Biochemist: The target is a DUF7793 domain-containing protein from Flavobacteriaceae: MVSIENNYAFYKLDGRILYIRYHIGIVITLNAAVKIVADRIRLQDGVSYPALCDIRGVREVHKPARDYLALEGSVLLKAVAFIVENPMSEVLSMFYLKTTKPPVPTQSFQNQRDAERFLTDFL

The starting antibody Fv, with heavy (HC) and light (LC) chains each numbered sequentially, is: VH: QVQLVQSGAEVKKPGASVKVSCKAFGYLFRFNQFHWVRQAPGQGLEWVGWIFAYNGSTRYAQKFQGRVTMTRDTSISTAYMELSRLRSDDTAVYYCARKFFSGSKDVMSWGQGTMVTVSS VL: DIQMTQSPSSVSASVGDRVTIACQASQYIYHKLNWYQQRPGKAPQLLIYKASTLQSGVPSRFSGSGSGTDFTLTINSLQPEDFATYYCQQSDSPSLTFGGGTKLEIK

The predicted pose of the binder on its target:
């Protein structure tokens, strides 16, 4: 069990699944996206994992950040499960899935249990 | 599919260093983890280490700690392995192999190999 | 490091034979095992990944099985081009390791 936190997110790695929870009210600028990805990659130490990404706290993602995350955001990831609950987080996950054509298996879920079940196929 | 082209064969004396290059093509260079694997004549495959082109981070097999340095130059899509204080048992073919970290497939594709001969 | 033990170290067989090669990991690696074929003078080529999934273009006479610590590569109805050395490789750890190899020779 290893975890880190930066100004944008809390990360937890349990040896199987990478858990990321974005802070409430966060606006993801390009600089934020770069830091978010850099800290994740450092935590992963050259090993790919399926990731559970709780984006319910995300208020906005700037266009340069979306472009960066669409390409760099999949590095060292085997699959991604987004946790969504409110209209904004649902809109963000659906927008990402439609416009970026994720390079790894990616789905949205309304609860952690279903997201984890999806990710177990990619351990 | 990324094509990996390695530098040519090298002949070195004991105590010298060798630097082998591995050029990859395409816009995805920074997403690759480049592994170096060597094979002495008649022997099996031996992992030397990796460099992750994204941030330059490295991990080396314990046997090579202190003698190997891996670097990359993203502007020319090239990964490097330098092995110092060479000795005769470093004679081997040195392969670069890349893992592409965007997808569920965790496999390597290989360069053609570089023969390094260390003789007194 | 995760030690990979491969057996046998060599096997003699004839065209048409069925051959089985074993690979054992020193710890649980789930399905994170690959099989490579290396012909003389060539770089290794991927045959099987995730223990049992055939790489595109690999003939169906190759198959892989196992999980956890014990894995098997099977070659049905050997062809002349199958006489090569075979390696297993684990990818569970950041530090990769290979089995010692199995040389498949014509009888």
């Amino acid at each position: 069990m290893v975890s880190i936190e930066n100004n944008y997110a809390f990360y937890k790695l349990d040896g199987r699944i990478l858990y990321i929870r974005y802070h409430i009210g966060i606006v993801i600028t390009l600089n934020a996206a770069v830091k978010i990805v850099a800290d994740r990659i450092r935590l992963q130490d050259g090993v790919s994992y399926p990731a559970l990404c709780d984006i319910r706290g995300v208020r906005e993602v700037h266009k340069p950040a979306r472009d960066y995350l669409a390409l760099e955001g999949s590095v060292l990831l085997k699959a991604v499960a987004f946790i969504v609950e409110n209209p904004m987080s649902e809109v963000l996950s659906m927008f990402y899935l439609k416009t970026t054509k994720p390079p790894v298996p990616t789905q949205s879920f309304q609860n952690q249990r279903d997201a984890e079940r999806f990710l177990t196929d990619f351990l | 599919q990324v094509q990996l082209v390695q530098s040519g064969a090298e002949v070195k004396k004991p105590g010298a260093s060798v630097k082998v290059s591995c050029k990859a093509f395409g816009y995805l260079f920074r997403f690759n983890q480049f592994h170096w694997v060597r094979q002495a004549p008649g022997q099996g495959l031996e992992w030397v280490g990796w460099i992750f082109a994204y941030n330059g981070s490295t991990r080396y097999a314990q046997k090579f700690q202190g003698r190997v340095t891996m670097t990359r130059d993203t502007s020319i899509s090239t990964a490097y392995m330098e092995l110092s204080r060479l000795r005769s048992d470093d004679t081997a073919v040195y392969y670069c192999a890349r893992k592409f970290f965007s997808g569920s497939k965790d496999v390597m594709s290989w360069g053609q190999g570089t023969m390094v001969t260390v003789s007194s | 490091d995760i030690q990979m033990t491969q057996s046998p170290s060599s096997v003699s067989a004839s065209v048409g034979d069925r051959v089985t090669i074993a690979c054992q990991a020193s710890q649980y690696i789930y399905h994170k095992l690959n099989w490579y074929q290396q012909r003389p003078g060539k770089a290794p080529q991927l045959l099987i990944y995730k223990a049992s999934t055939l790489q595109s273009g690999v003939p169906s006479r190759f198959s892989g099985s196992g999980s956890g610590t014990d894995f098997t590569l099977t070659i049905n109805s050997l062809q002349p081009e199958d006489f090569a050395t075979y390696y297993c490789q684990q990818s569970d750890s950041p530090s990769l390791t290979f089995g010692g190899g199995t040389k498949l020779e014509i009888k």

Structural biologist: All structures and binding changes here are computed predictions, unconfirmed by measurement.

Biochemist: The first mutant takes HC tyrosine 54 to lysine and HC arginine 59 to tyrosine. The original tyrosine lies against target Ile41, Glu72 and Val75 and hydrogen-bonds to Tyr68 and Glu72, while the arginine forms a salt bridge with target Asp45. Which way would binding move?

Structural biologist: Sharply downward, by prediction. No reliable bound pose emerges. Losing either the ring or the salt bridge could be responsible, and the starting design remains the parent sequence.

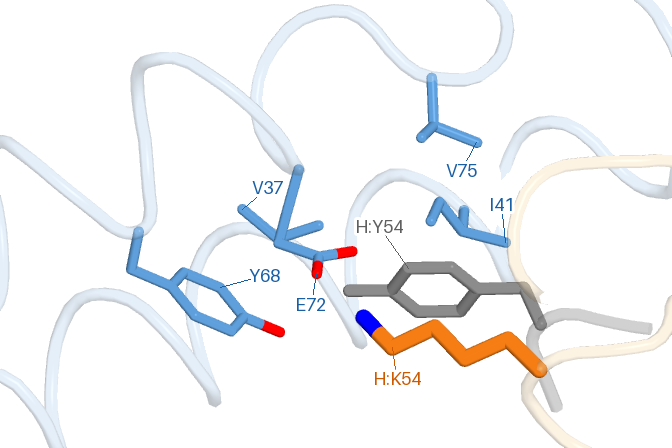
HC tyrosine 54 to lysine, overlaid on the parent's pose near target Ile41, Tyr68 and Glu72, with the old side chain gray, the new orange and target residues blue. Only one of the repeated predictions is pictured each time, with dashes for its possible hydrogen bonds; a bond that most other predictions lack is treated as absent in the text.

Biochemist: HC Phe31 rests against target Leu71, Glu72 and Val75, while HC Lys99 and LC Ser93 make no lasting contact. Is binding better or worse with HC phenylalanine 31 to asparagine, HC lysine 99 to glycine and LC serine 93 to aspartate?

Structural biologist: Much worse, the prediction says, with no dependable placement. Asparagine may cover that partly nonpolar patch poorly, though the other mutations could disturb the loops.

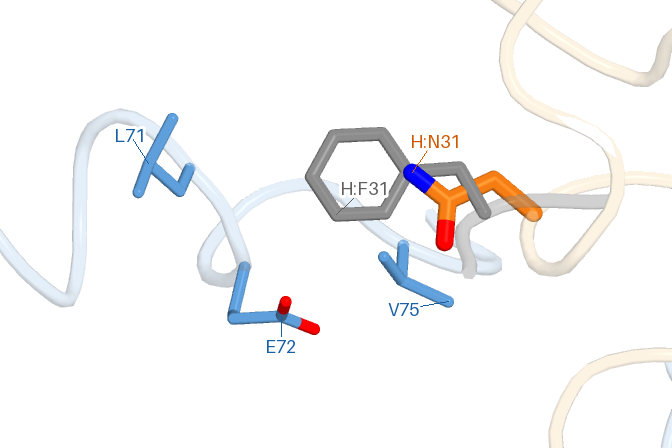
HC phenylalanine 31 to asparagine, beside target Leu71, Glu72 and Val75.

Biochemist: LC Lys32 sits near another positive charge, target Lys78. Describe binding after LC lysine 32 to glutamate.

Structural biologist: It is predicted to bind much as the parent sequence does, and isn't kept. The glutamate forms a salt bridge with target Lys78. LC Lys50 gains a hydrogen bond to the target's Leu123 backbone but also approaches Lys78, so the repulsion may simply relocate.

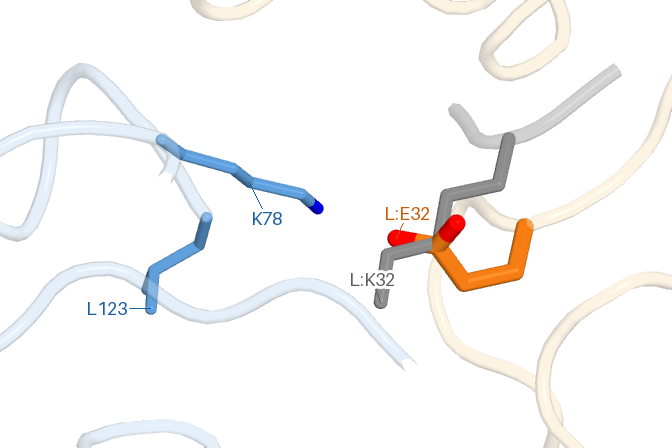
LC lysine 32 to glutamate, with target Lys78 and Leu123.

Biochemist: Back to the ring on target Ile41 and the bridge to target Asp45. Following HC tyrosine 54 to valine and HC arginine 59 to leucine, how does the binder compare?

Structural biologist: It is expected to bind far worse, and its position is uncertain. Nonpolar replacements apparently can't stand in for this pair, though I can't divide the blame.

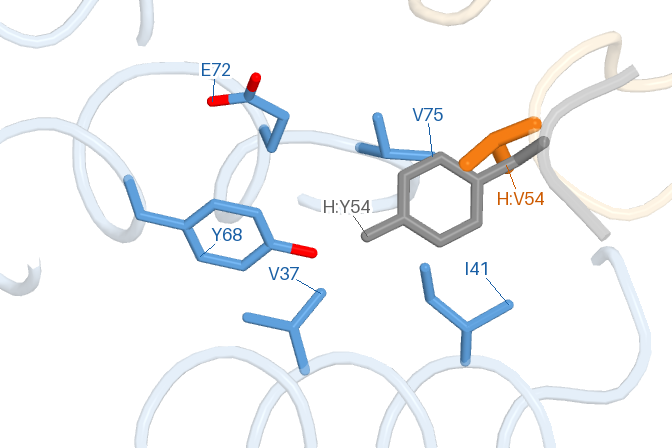
HC tyrosine 54 to valine, near target Ile41, Tyr68 and Glu72.

Biochemist: Is binding preserved with HC phenylalanine 31 to glycine alone, where the ring meets target Leu71, Glu72 and Val75?

Structural biologist: No, predicted binding is greatly reduced, with no convincing complex. This isolates position 31: its bulk probably matters, and glycine may also loosen the loop.

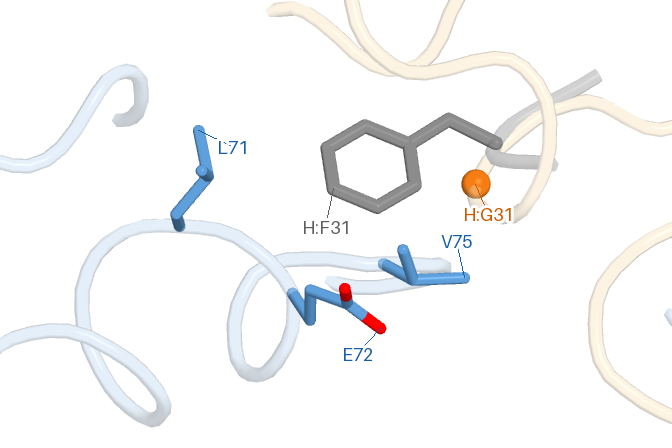
HC phenylalanine 31 to glycine, beside target Leu71, Glu72 and Val75.

Biochemist: HC Arg59 pairs with target Asp45, and LC Pro94 sits against target Val47. Should HC arginine 59 to glycine with LC proline 94 to lysine be avoided?

Structural biologist: Yes, computed binding drops steeply, leaving no trustworthy pose. Every mutant lacking HC Arg59 fares badly, which suggests its salt bridge helps the starting design, but each carries another mutation.

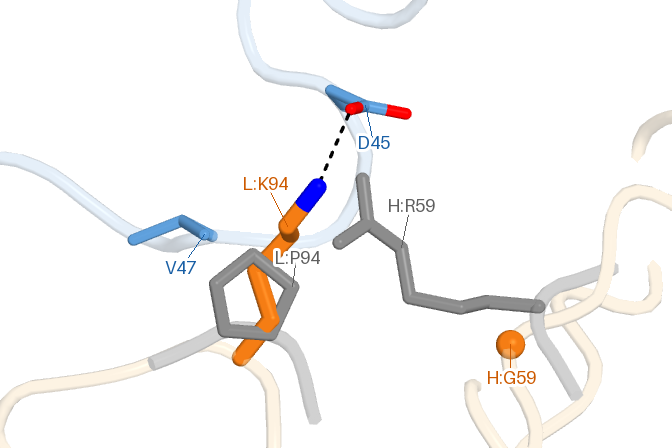
LC proline 94 to lysine and HC arginine 59 to glycine, with target Asp45 and Val47.

Biochemist: HC Arg30 bridges to target Glu72, HC Phe31 covers the neighboring patch, and HC Asn55 grazes target Ile41. If the parent sequence acquires HC arginine 30 to alanine, phenylalanine 31 to aspartate and asparagine 55 to tyrosine, where would binding go?

Structural biologist: Far downward in the prediction, and the pose is unresolved. Removing a positive charge and adding a negative one near target Glu72 plausibly compounds the loss of the ring.

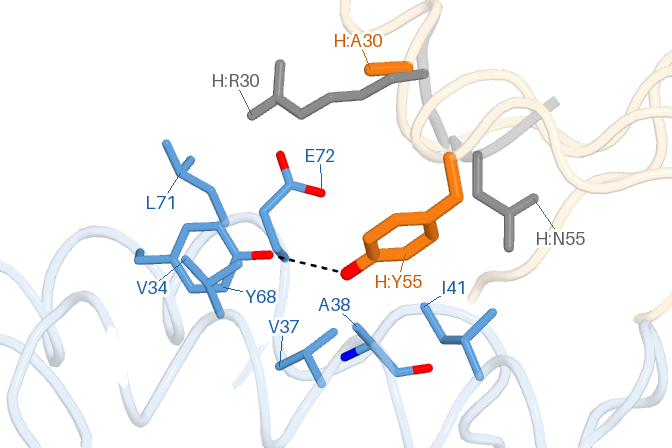
HC asparagine 55 to tyrosine and arginine 30 to alanine, near target Ile41, Tyr68 and Glu72.

Biochemist: HC Gly103 lightly brushes target Leu77, Lys78, Pro103 and Val104. Can you tell me how binding responds to HC glycine 103 to alanine?

Structural biologist: It stays about level, as modelled. The alanine settles against target Lys78, Pro105 and Phe122, but those contacts bring no evident gain, so glycine stays.

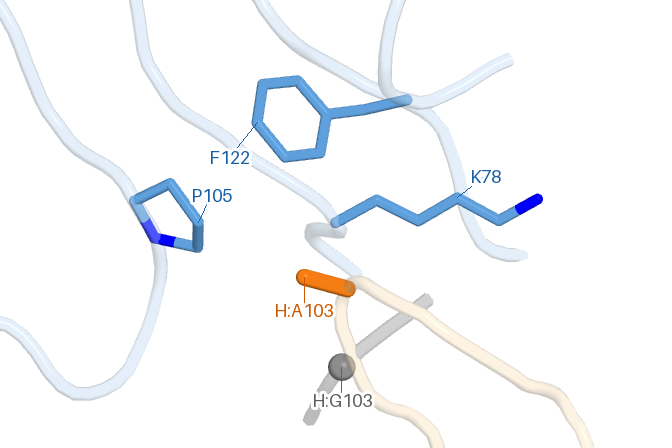
HC glycine 103 to alanine, with the old binder overlaid on the new pose, near target Lys78, Pro105 and Phe122.

Biochemist: The HC Phe31 and Tyr54 rings both meet target Glu72 and Val75, while HC Ser102 skims target Ser74 and Pro103. Describe binding with HC phenylalanine 31 to histidine, tyrosine 54 to leucine and serine 102 to arginine.

Structural biologist: It is predicted to bind more tightly, and becomes the parent sequence. Histidine stays against target Glu72 and Val75 and adds a hydrogen bond to Glu72. The leucine only grazes target Ile41 and Glu72, and the arginine hardly reaches target Pro103. A polar ring may suit this mixed surface, but no single mutation can take the credit.

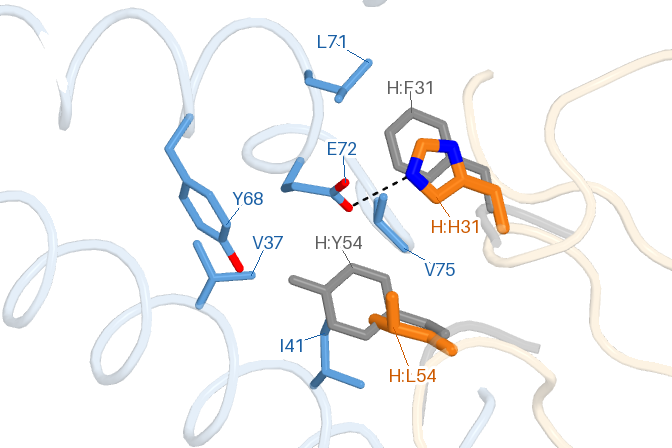
HC phenylalanine 31 to histidine and tyrosine 54 to leucine, with target Ile41, Glu72 and Val75.

Biochemist: That HC Arg102 has only a glancing contact with target Pro103. Following HC arginine 102 to methionine, how does the binder compare?

Structural biologist: Its computed binding is worse, so arginine stays. Methionine actually sits more closely against target Pro103, so packing doesn't explain the result. Arginine's charge or hydrogen-bonding ability may be what counts.

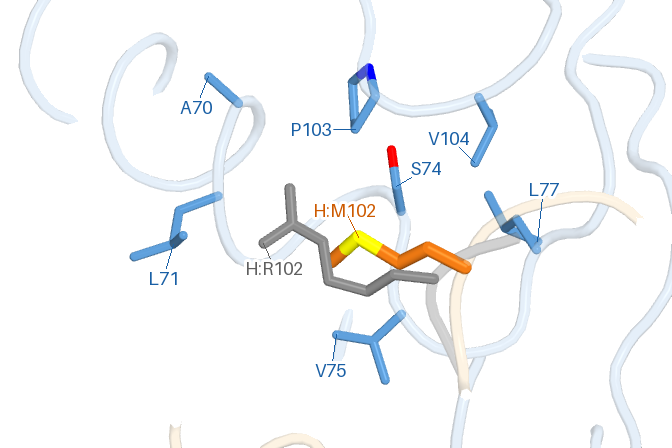
HC arginine 102 to methionine, near target Ala70, Leu71, Ser74 and Pro103.

Biochemist: HC Leu28 just reaches target Leu71, and HC Phe101 lies against target Ser48 and Leu76. Is binding preserved with HC leucine 28 to isoleucine and phenylalanine 101 to lysine?

Structural biologist: Preserved and improved, by prediction, and both carry forward. The isoleucine has no consistent contact. The lysine leans on target Leu76, shares a backbone-to-backbone hydrogen bond with it, and bonds to the target's Gly46 backbone. A long stem with a polar tip seems suited to these loops, although the mutations aren't separated.

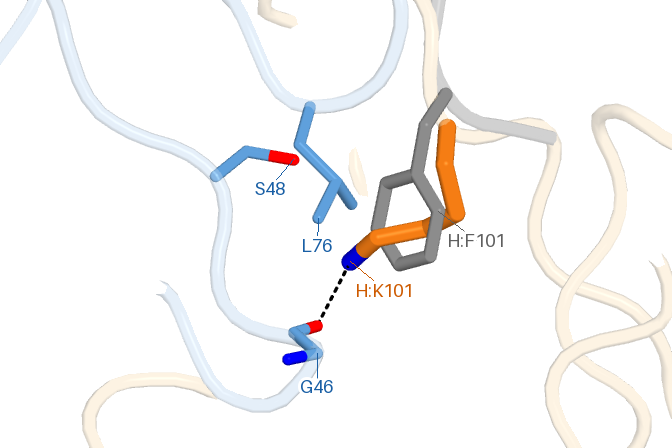
HC phenylalanine 101 to lysine, with target Gly46, Ser48 and Leu76.

Biochemist: Now HC His31 covers target Leu71, Glu72 and Val75 and bonds to Glu72, HC Arg102 meets target Ser74 and Pro103, and HC Phe100 has no stable contact. Should HC histidine 31 to phenylalanine, phenylalanine 100 to threonine and arginine 102 to serine be avoided together?

Structural biologist: Yes, predicted binding falls a long way. HC Phe31 keeps the packing but lacks the hydrogen bond, and neither HC Thr100 nor Ser102 holds the target. That fits useful roles for histidine and arginine, though HC Phe100 might also support its loop.

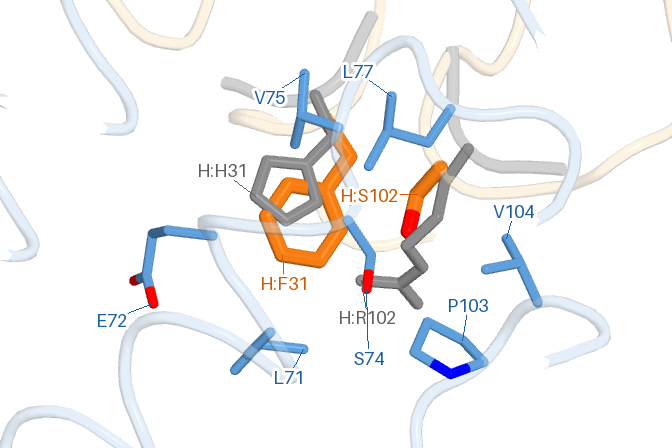
HC histidine 31 to phenylalanine and arginine 102 to serine, near target Glu72, Ser74 and Pro103.

Biochemist: HC Leu54 lightly touches target Ile41 and Glu72. If the parent sequence acquires HC leucine 54 to tyrosine, which way would binding move?

Structural biologist: Upward, as computed, giving a new parent sequence. The ring rests on target Ile41 without its original hydrogen bonds, so its broad surface may be the advantage. Elsewhere HC Lys101 gains a hydrogen bond to target Ser48 and LC Tyr30 one to target Arg16, though LC Lys32 also nears that positive charge. The earlier gain probably comes despite the leucine.

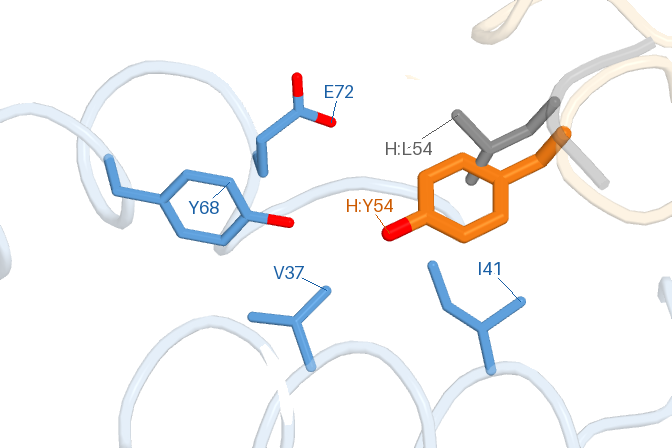
HC leucine 54 to tyrosine, with target Val37, Ile41, Tyr68 and Glu72.

Biochemist: Here HC Ile28 contacts target Leu71, and HC Trp50 lies over target Gly46. Is binding better or worse with HC isoleucine 28 to phenylalanine and tryptophan 50 to glutamine?

Structural biologist: Far worse is the prediction, with no well-defined complex. Glutamine may fail to replace a flat ring over the target's glycine, or phenylalanine may crowd target Leu71.

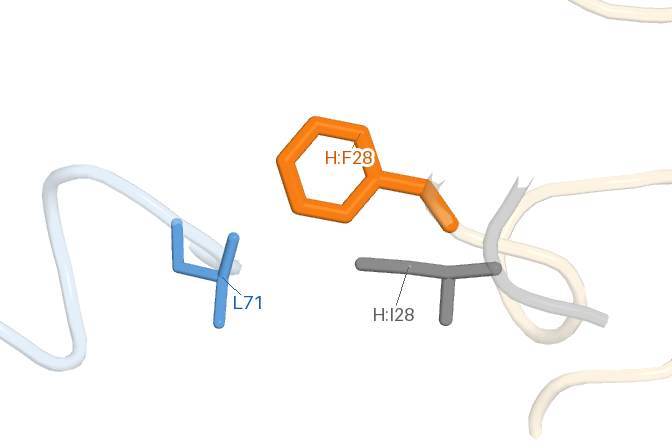
HC isoleucine 28 to phenylalanine, beside target Leu71.

Biochemist: HC Ser104 skims target Lys78 and Pro103 through Pro105. LC Lys32, near target Arg16 and Lys78, touches target Leu123 and bonds to its backbone. LC Asp92 forms a salt bridge with target Arg16. Describe binding with HC serine 104 to arginine, LC lysine 32 to alanine and LC aspartate 92 to tyrosine.

Structural biologist: It is modelled to bind much more weakly. The new arginine only brushes target Lys78, Asp121 and Phe122, the alanine loses contact, and the tyrosine grazes target Gly15 and Val47. Hydrogen bonds also vanish from HC Lys101 to target Ser48, and from HC Arg102 to the target's Ala70 and Leu71 backbone. The lost salt bridge may contribute, but the damage looks widespread.

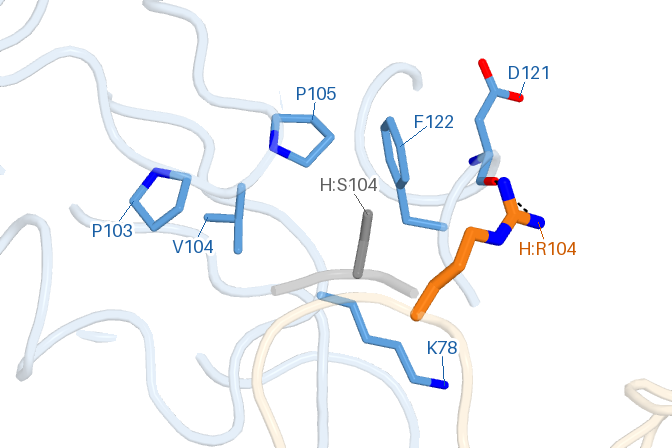
HC serine 104 to arginine, near target Lys78, Asp121 and Phe122.

Biochemist: In this parent sequence, HC Gly103 faintly contacts target Leu77, Pro103 and Val104. Following HC glycine 103 to alanine, how does the binder compare?

Structural biologist: It is predicted to bind far worse. Alanine merely skims target Leu77 and Val104. HC Arg102 gains contact with target Ser74, and HC Ser104 with target Lys78, but the arginine's bonds to the target backbone disappear, as does LC Tyr30's bond to target Arg16. The same mutation is predicted to be neutral in the starting design, so glycine's flexibility may matter once the loop has to position HC Lys101 and Arg102.

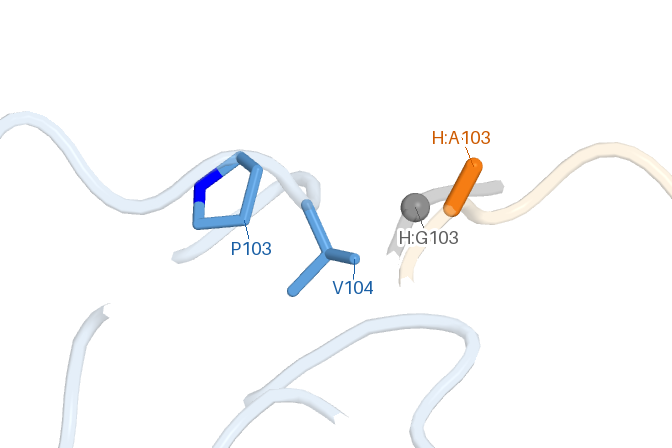
HC glycine 103 to alanine, with target Pro103 and Val104.

Biochemist: Which design comes out best overall?

Structural biologist: The one carrying HC Ile28, His31, Lys101 and Arg102, with HC Tyr54 restored and the LC unchanged. Its predicted binding is far better than the start's: VH: QVQLVQSGAEVKKPGASVKVSCKAFGYIFRHNQFHWVRQAPGQGLEWVGWIFAYNGSTRYAQKFQGRVTMTRDTSISTAYMELSRLRSDDTAVYYCARKFKRGSKDVMSWGQGTMVTVSS VL: DIQMTQSPSSVSASVGDRVTIACQASQYIYHKLNWYQQRPGKAPQLLIYKASTLQSGVPSRFSGSGSGTDFTLTINSLQPEDFATYYCQQSDSPSLTFGGGTKLEIK

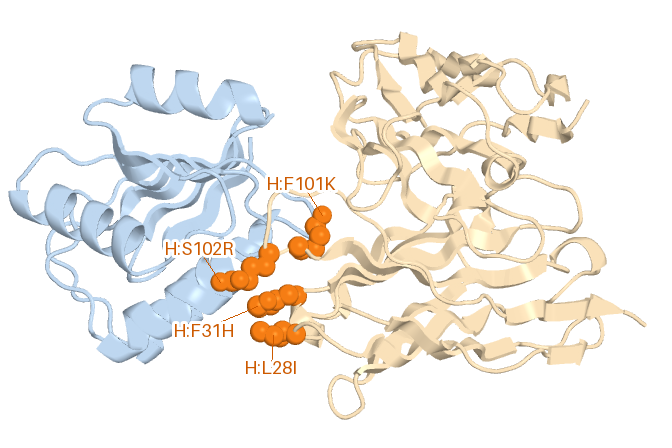
The final complex, with the target pale blue, the binder pale orange and side chains that differ from the start as orange spheres.

Biochemist: So what does this target want from a binder?

Structural biologist: Along the target helix bearing Leu71 and Glu72, the predictions favor a positive charge at HC 30, a hydrogen-bonding ring at HC 31 and arginine at HC 102 to reach the backbone, with HC Ile28 alongside. They favor aromatic rings at HC 52 and 54 against target Ile41, and lysine at HC 101 between target Ser48 and Leu76. HC Gln33 and Trp50 meet target Gly46, LC Pro94 meets target Val47, and LC Tyr30 and Asp92 offer polar partners to target Arg16. Several of these preferences rest only on contacts or combined mutations.

The predictions disfavor glycine at HC 31, leucine at HC 54, methionine at HC 102 and, in the final loop, alanine at HC 103. Be cautious about replacing HC Trp50, HC Arg59 or LC Asp92, and don't assume that an extra contact or salt bridge improves predicted binding.